The binder covered a patch on a bacterial glyoxalase where an exposed loop, bearing two phenylalanines and several acidic residues, runs beside strands with hydrophobic and basic side chains. The starting design, a 92-residue helical minibinder, met this surface mainly through its first two helices. All structures and binding outcomes described here were computed, not measured.

Target sequence: MGAKALNHVAIVVDDIEKANQFYGRLLRLRQLERPPEVIAGGPGAWYKLGNRQLHIFVGPGARETSIRHFGLVVEGMDTLVERLRAAGFELEDAFSFGEFKRRKFVRDPFGNLIELMSQE

Starting binder: GKPFSEMTLAERVAVIKREKGPPIRAARRKLDHAEQVSEDKIRILMASIIVLLEEALGVSPEEVDRIVAEAGGTPAAEAKALLDRVEEILAQ

This is the structural model for those sequences.
Amino acid sequence: MGAKALNHVAIVVDDIEKANQFYGRLLRLRQLERPPEVIAGGPGAWYKLGNRQLHIFVGPGARETSIRHFGLVVEGMDTLVERLRAAGFELEDAFSFGEFKRRKFVRDPFGNLIELMSQE
Amino acid sequence: GKPFSEMTLAERVAVIKREKGPPIRAARRKLDHAEQVSEDKIRILMASIIVLLEEALGVSPEEVDRIVAEAGGTPAAEAKALLDRVEEILAQ
Repeated sequence: MGAKALNHVAIVVDDIEKANQFYGRLLRLRQLERPPEVIAGGPGAWYKLGNRQLHIFVGPGARETSIRHFGLVVEGMDTLVERLRAAGFELEDAFSFGEFKRRKFVRDPFGNLIELMSQE
Repeated sequence: GKPFSEMTLAERVAVIKREKGPPIRAARRKLDHAEQVSEDKIRILMASIIVLLEEALGVSPEEVDRIVAEAGGTPAAEAKALLDRVEEILAQ
């Protein structure tokens, strides 16, 4: 018996308002309500990722950087990239092959690395 | 066309050779001017080259580790060595 499915991914930030600006307003992810017991544990945010979730926690270790990342399938890559650049974010192209025609990396305000993947 | 995941290694190499010249040349240009590029961007490029080697071009993680270890201690030197391996495979 073993693992069956991804339930969520989590990242650490140190400024929940900047996190909501990046993930909610710039990436257009839909924010979810957190259960009361989670709210009681401290500040954070949950976002919908298809039928899974992104959990954002405020805590130590924000601003540590590595190449660890997760990938998001996006629509309207050019419009998204323009919006991110206008907000001051830099994107790096990645090699693409297979079903994802375009792949780009961006760091959020805390150094978390996000891969954006488009089938277009 | 055939999905990339269903291709043999030889077929994947042929597709990459035919279709990925421009992004490979762009990666080479970035590394040729690495002193003008932040270390963070070099490390991200290096990660992308590793994915290409391991997932498309059939290079084992053990060989990637060996290339990195032998290249020396800077991200730019490591990324250059990995890209050299890509170009070597595509030239065969």

The binder's Pro23, Ile24, Ala27, Ile49 and Leu52 surrounded target Phe95, while its Phe4, Val51, Leu52, Glu55 and Ala56 lay against target Phe97. Salt bridges tied binder Lys30 and Lys41 to the loop's glutamates, and binder Asp40 to target Arg107. Each mutant was built from and compared with the reference, the best design up to that point.

Predicted binding of the F4V, K30P, D40E, A47L mutant showed a large loss relative to the reference. The smaller Val4 no longer reached target Phe97, and Pro30, placed within helix 1, gave up the salt bridge to target Glu92. Glu40 still paired with target Arg107, and Leu47 met target Ile67, His69 and Phe105. The lost contacts may have outweighed the new ones, although no single swap could be blamed.

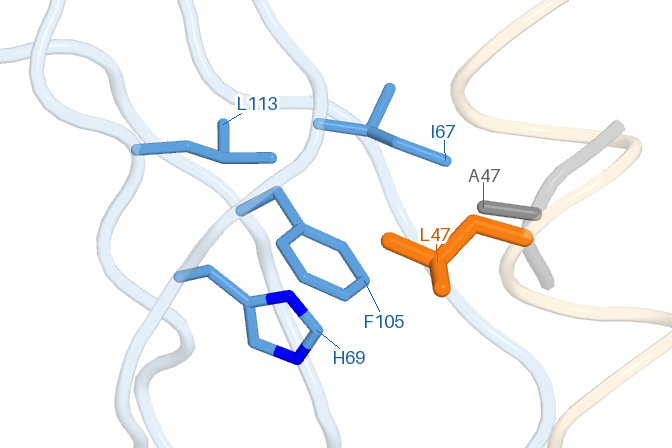
A47L beside target Ile67, His69, Phe105 and Leu113, with the old side chain gray, the new one orange and target residues blue. The close-ups each come from a single predicted structure, whose polar contacts are dashed; only those that persist from model to model count as bonds in the text.

For this binder, R43P greatly hindered predicted binding. Binder Arg43 had only grazed target Ile67, yet the mutant could not be placed reliably. Proline lacks a backbone amide hydrogen and probably disturbed helix 2, which carried much of the interface.

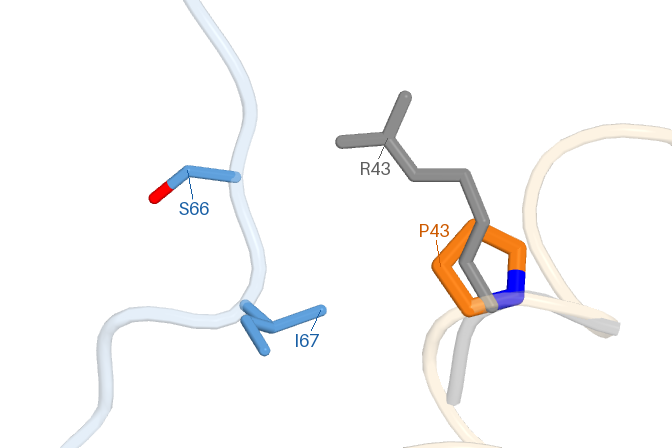
R43P near target Ser66 and Ile67.

Together, K41R, V51A, L52R and A56S seemed to diminish modelled affinity sharply. The binder adopted a different pose, with Arg41 bridging to target Glu33 instead of Glu90 and Glu92. Binder positions 51, 52 and 56 all lost hold of target Phe97, suggesting that a hydrophobic anchor had given way.

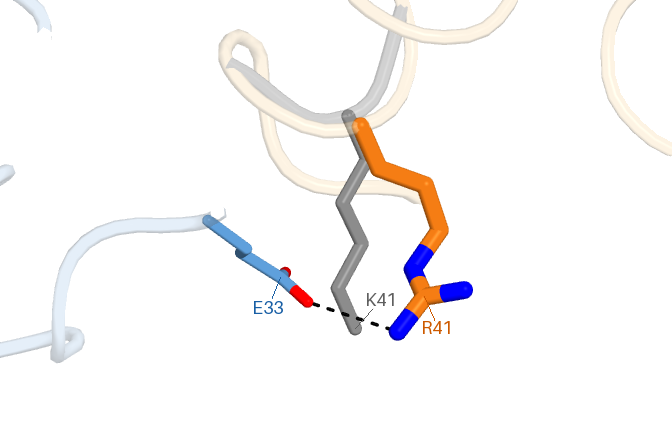
K41R and target Glu33, with the old binder laid onto the new pose.

The L52I mutant also fell far below the reference in predicted binding. Binder Leu52, in helix 2, had touched both target Phe95 and Phe97, and no dependable pose emerged with isoleucine. As the two side chains are isomers, shape presumably mattered: isoleucine branches closer to the backbone and may fit poorly against the rings.

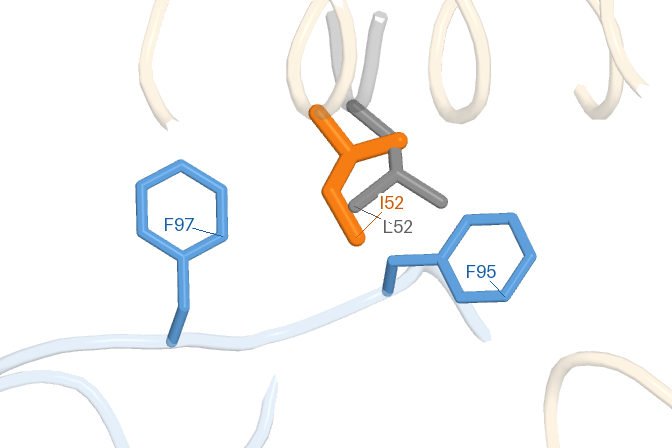
L52I with target Phe95 and Phe97.

The combination K20Q, P23A, I49T and A56G helped predicted binding. Gln20 kept the hydrogen bond to the target Ser96 backbone and also nestled against that residue, while Ala23 still touched target Phe95. Thr49 and Gly56 only brushed Phe95 and Phe97, respectively, but binder Leu45 now reached Phe95. Removing a proline may have steadied helix 1, though the swaps were not tested separately. This mutant became the reference.

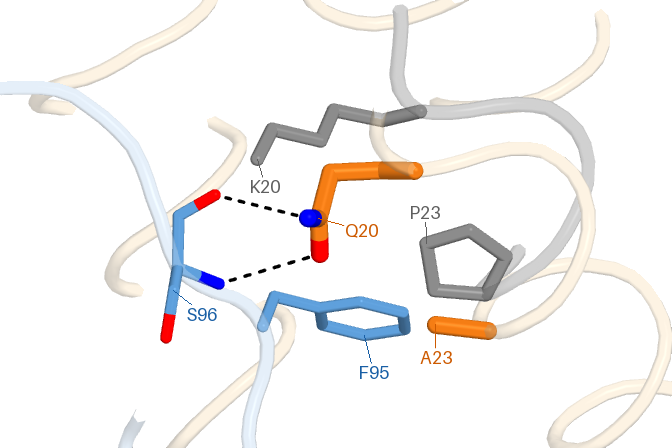
K20Q and P23A beside target Phe95 and Ser96.

D84S seemed to leave modelled affinity essentially intact. Neither side chain at this helix 4 position made lasting contact with the target, and the swap was not kept.

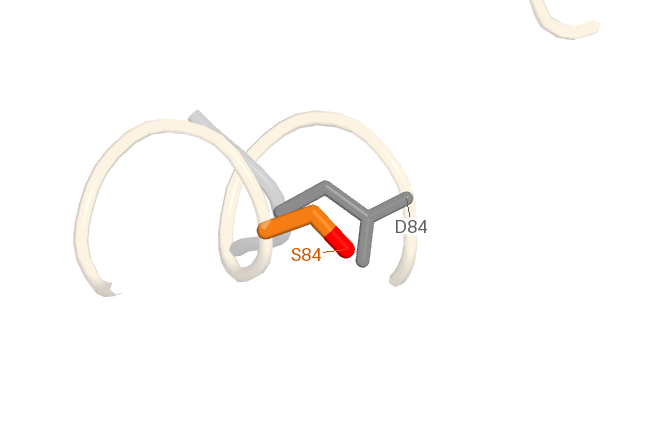
D84S, with no target residue close enough to be drawn.

With R43Q, S48V, G56K and L83F, the prediction was a large loss against the reference. No reliable complex was obtained. Of the replaced binder residues, Ser48 had been the most engaged, resting on target Ala94 and hydrogen bonding to the Phe95 backbone. Valine cannot form that side-chain bond, but the other swaps could also have contributed.

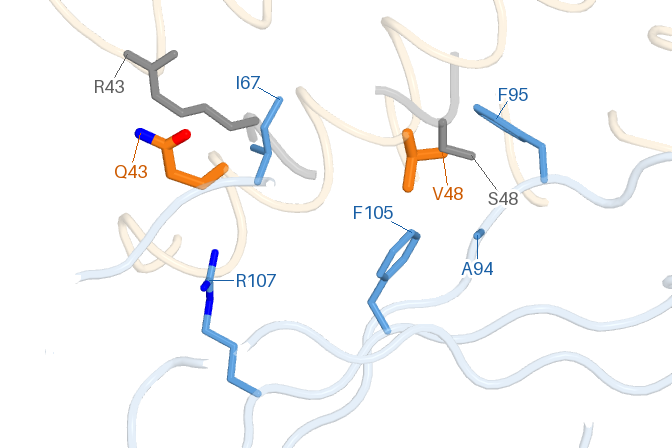
S48V and R43Q among target Ile67, Ala94, Phe95, Phe105 and Arg107.

On its own, K41R hindered predicted binding. Binder Lys41 had formed salt bridges with both target Glu90 and Glu92, whereas arginine retained only Glu92. The charge was unchanged, so lysine's compact amino group probably suited the space between the carboxylates better.

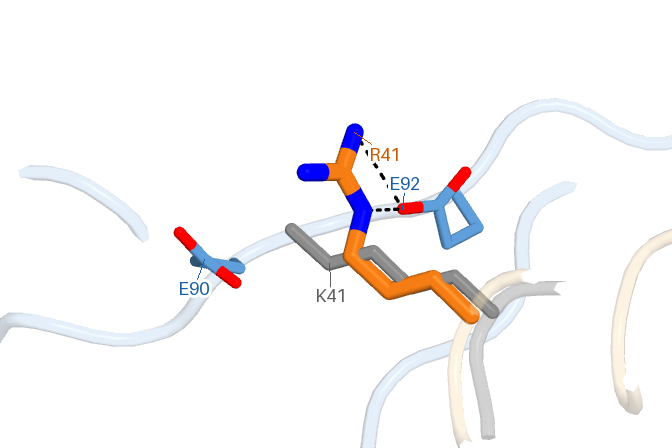
K41R with target Glu90 and Glu92.

S48K appeared to lower modelled affinity. The lysine reached target Ala94, Phe95 and Phe105 and hydrogen bonded to the Asp93 backbone. However, serine's bond to the Phe95 backbone disappeared, as did binder Leu45's contact with Phe95. A small polar residue apparently let helix 2 sit better against the loop.

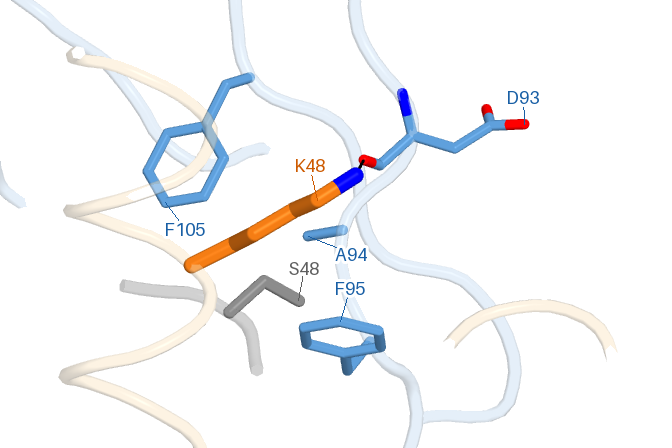
S48K beside target Asp93, Ala94, Phe95 and Phe105.

The L52K mutant gave a steep loss in predicted binding. The leucine's contacts with target Phe95 and Phe97 gave way to no trustworthy pose. A charged group was probably costly to bury here, and the earlier isoleucine result suggested that hydrophobicity alone was not sufficient either.

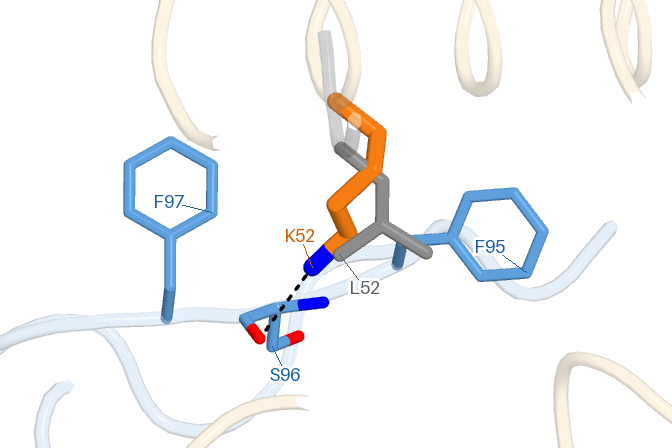
L52K near target Phe95, Ser96 and Phe97.

D40Q greatly hindered predicted binding. Early in helix 2, the salt bridge to target Arg107 became a hydrogen bond from a neutral side chain, and a new contact with target Thr65 did not compensate. The negative charge therefore appeared important.

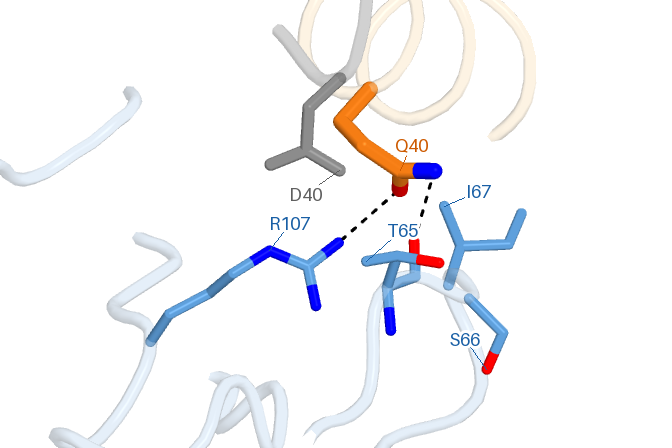
D40Q with target Thr65, Ser66, Ile67 and Arg107.

Q20R seemed to reduce modelled affinity markedly. Arginine kept glutamine's contacts with target Ser96, including the backbone hydrogen bond, and binder Ala47 gained contact with target Ile67. The contacts did not explain the loss.

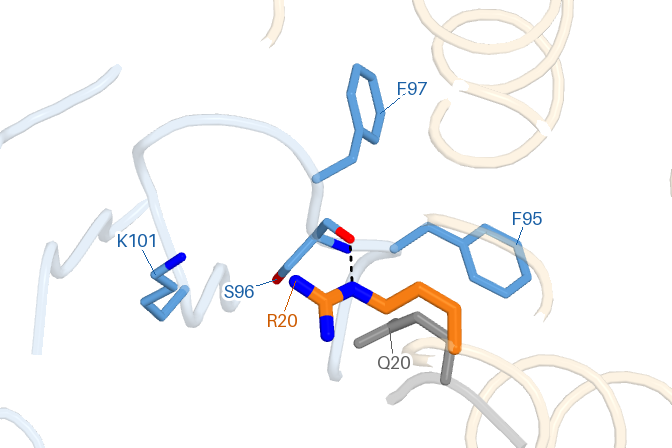
Q20R near target Phe95, Ser96, Phe97 and Lys101.

For the V51N mutant, the predicted result was a gain over the reference. Binder Val51, in helix 2, had leaned on target Phe97, whereas asparagine only skimmed Phe97 and Arg103. A polar amide might suit the edge of the hydrophobic patch beside an arginine, but no new bond accounted for the gain. V51N was carried forward.

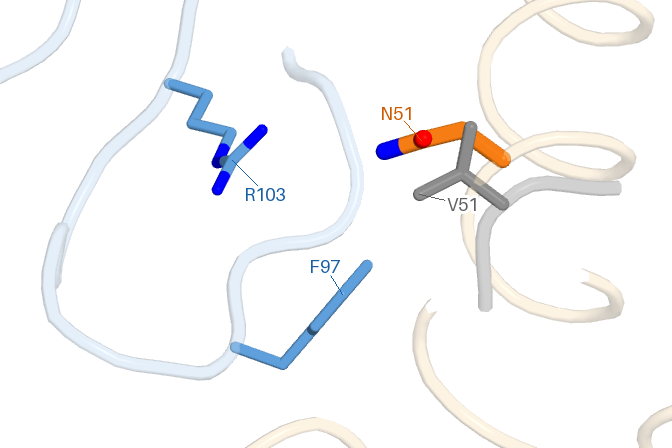
V51N with target Phe97 and Arg103.

The set F4L, Q20E, A27G and S48F severely hindered predicted binding. The replaced binder residues had engaged the target loop from Ala94 to Gly98, and the mutant had no convincing pose. Phenylalanine may have been too bulky at position 48, and glycine may have loosened helix 1, but their effects could not be separated from the rest.

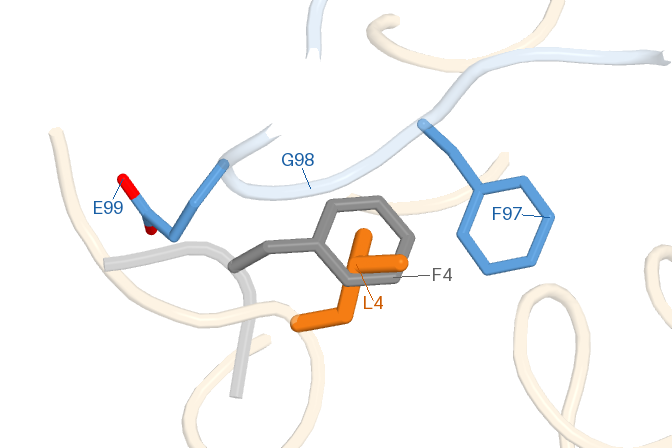
F4L near target Phe97, Gly98 and Glu99, with the mutant laid onto the earlier design's pose.

A23L seemed to enhance modelled affinity. Leucine kept the contact with target Phe95 and extended to Asp93, although binder Ala27 lost touch with Phe95. The larger aliphatic side chain probably filled the space between helix 1 and the loop more completely. This mutant became the new reference.

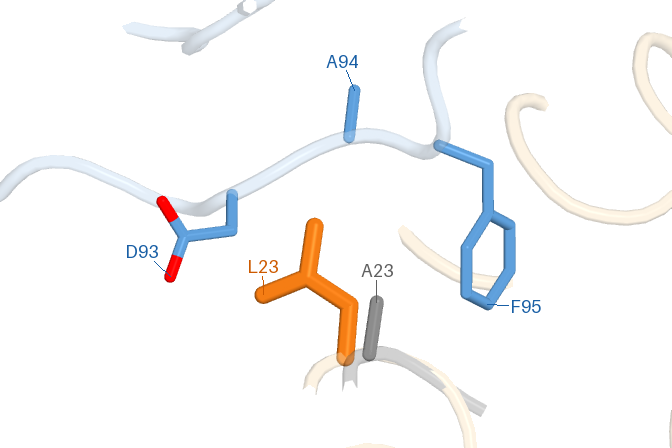
A23L beside target Asp93, Ala94 and Phe95.

Predicted binding of the F4Y, L23F, R43N, A47L mutant was far below that of the reference. Tyr4 traded target Gly98 for Phe95, Phe23 added target Ala94, Leu47 reached target His69 and Phe105, and Asn43 stayed marginal. Meanwhile, binder Ile24 and Leu45 lost Phe95, and Leu52 lost Phe97. The added bulk may collectively have displaced the established packing.

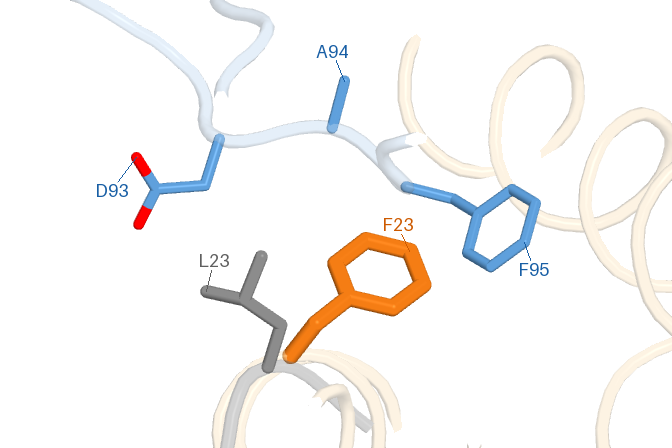
L23F beside target Asp93, Ala94 and Phe95.

The best design overall differed from the start by K20Q, P23L, I49T, V51N and A56G. It was predicted to bind far better, with a confidently modelled interface.

Final binder: GKPFSEMTLAERVAVIKREQGPLIRAARRKLDHAEQVSEDKIRILMASTINLLEEGLGVSPEEVDRIVAEAGGTPAAEAKALLDRVEEILAQ

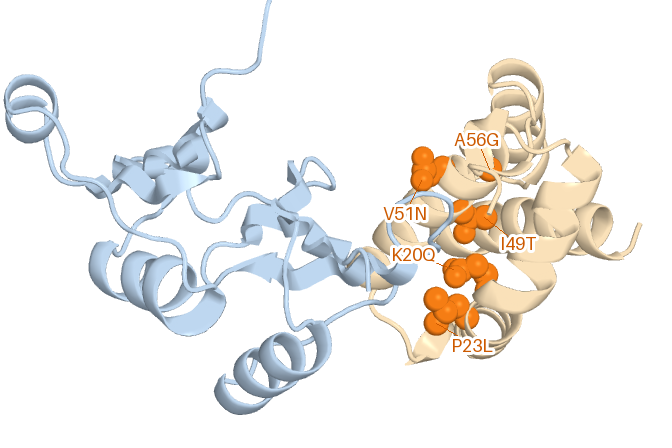
The final complex, with the target pale blue, the binder pale orange and side chains that differ from the start as orange spheres.

The predictions favored a binder that enclosed target Phe95 and Phe97 with well-fitted hydrophobic side chains: leucine at binder position 52 against both rings, Leu23, Ile24 and Leu45 around Phe95, and Phe4 beside Phe97. Binder Ile44 covered target Phe105 and Leu113. Neutral polar residues, Gln20 and the small Ser48, suited the loop's exposed backbone, and asparagine was preferred to valine at the marginal position 51. Complementary charges completed the interface, with binder Asp40 facing Arg107, Lys41 spanning Glu90 and Glu92, and Lys30 also meeting Glu92. The predictions disfavored proline within helix 2, isoleucine or lysine at 52, a long side chain at 48, arginine at 20 or 41, and loss of the charge at 40. Extra contacts were a poor guide when they came at the expense of these interactions.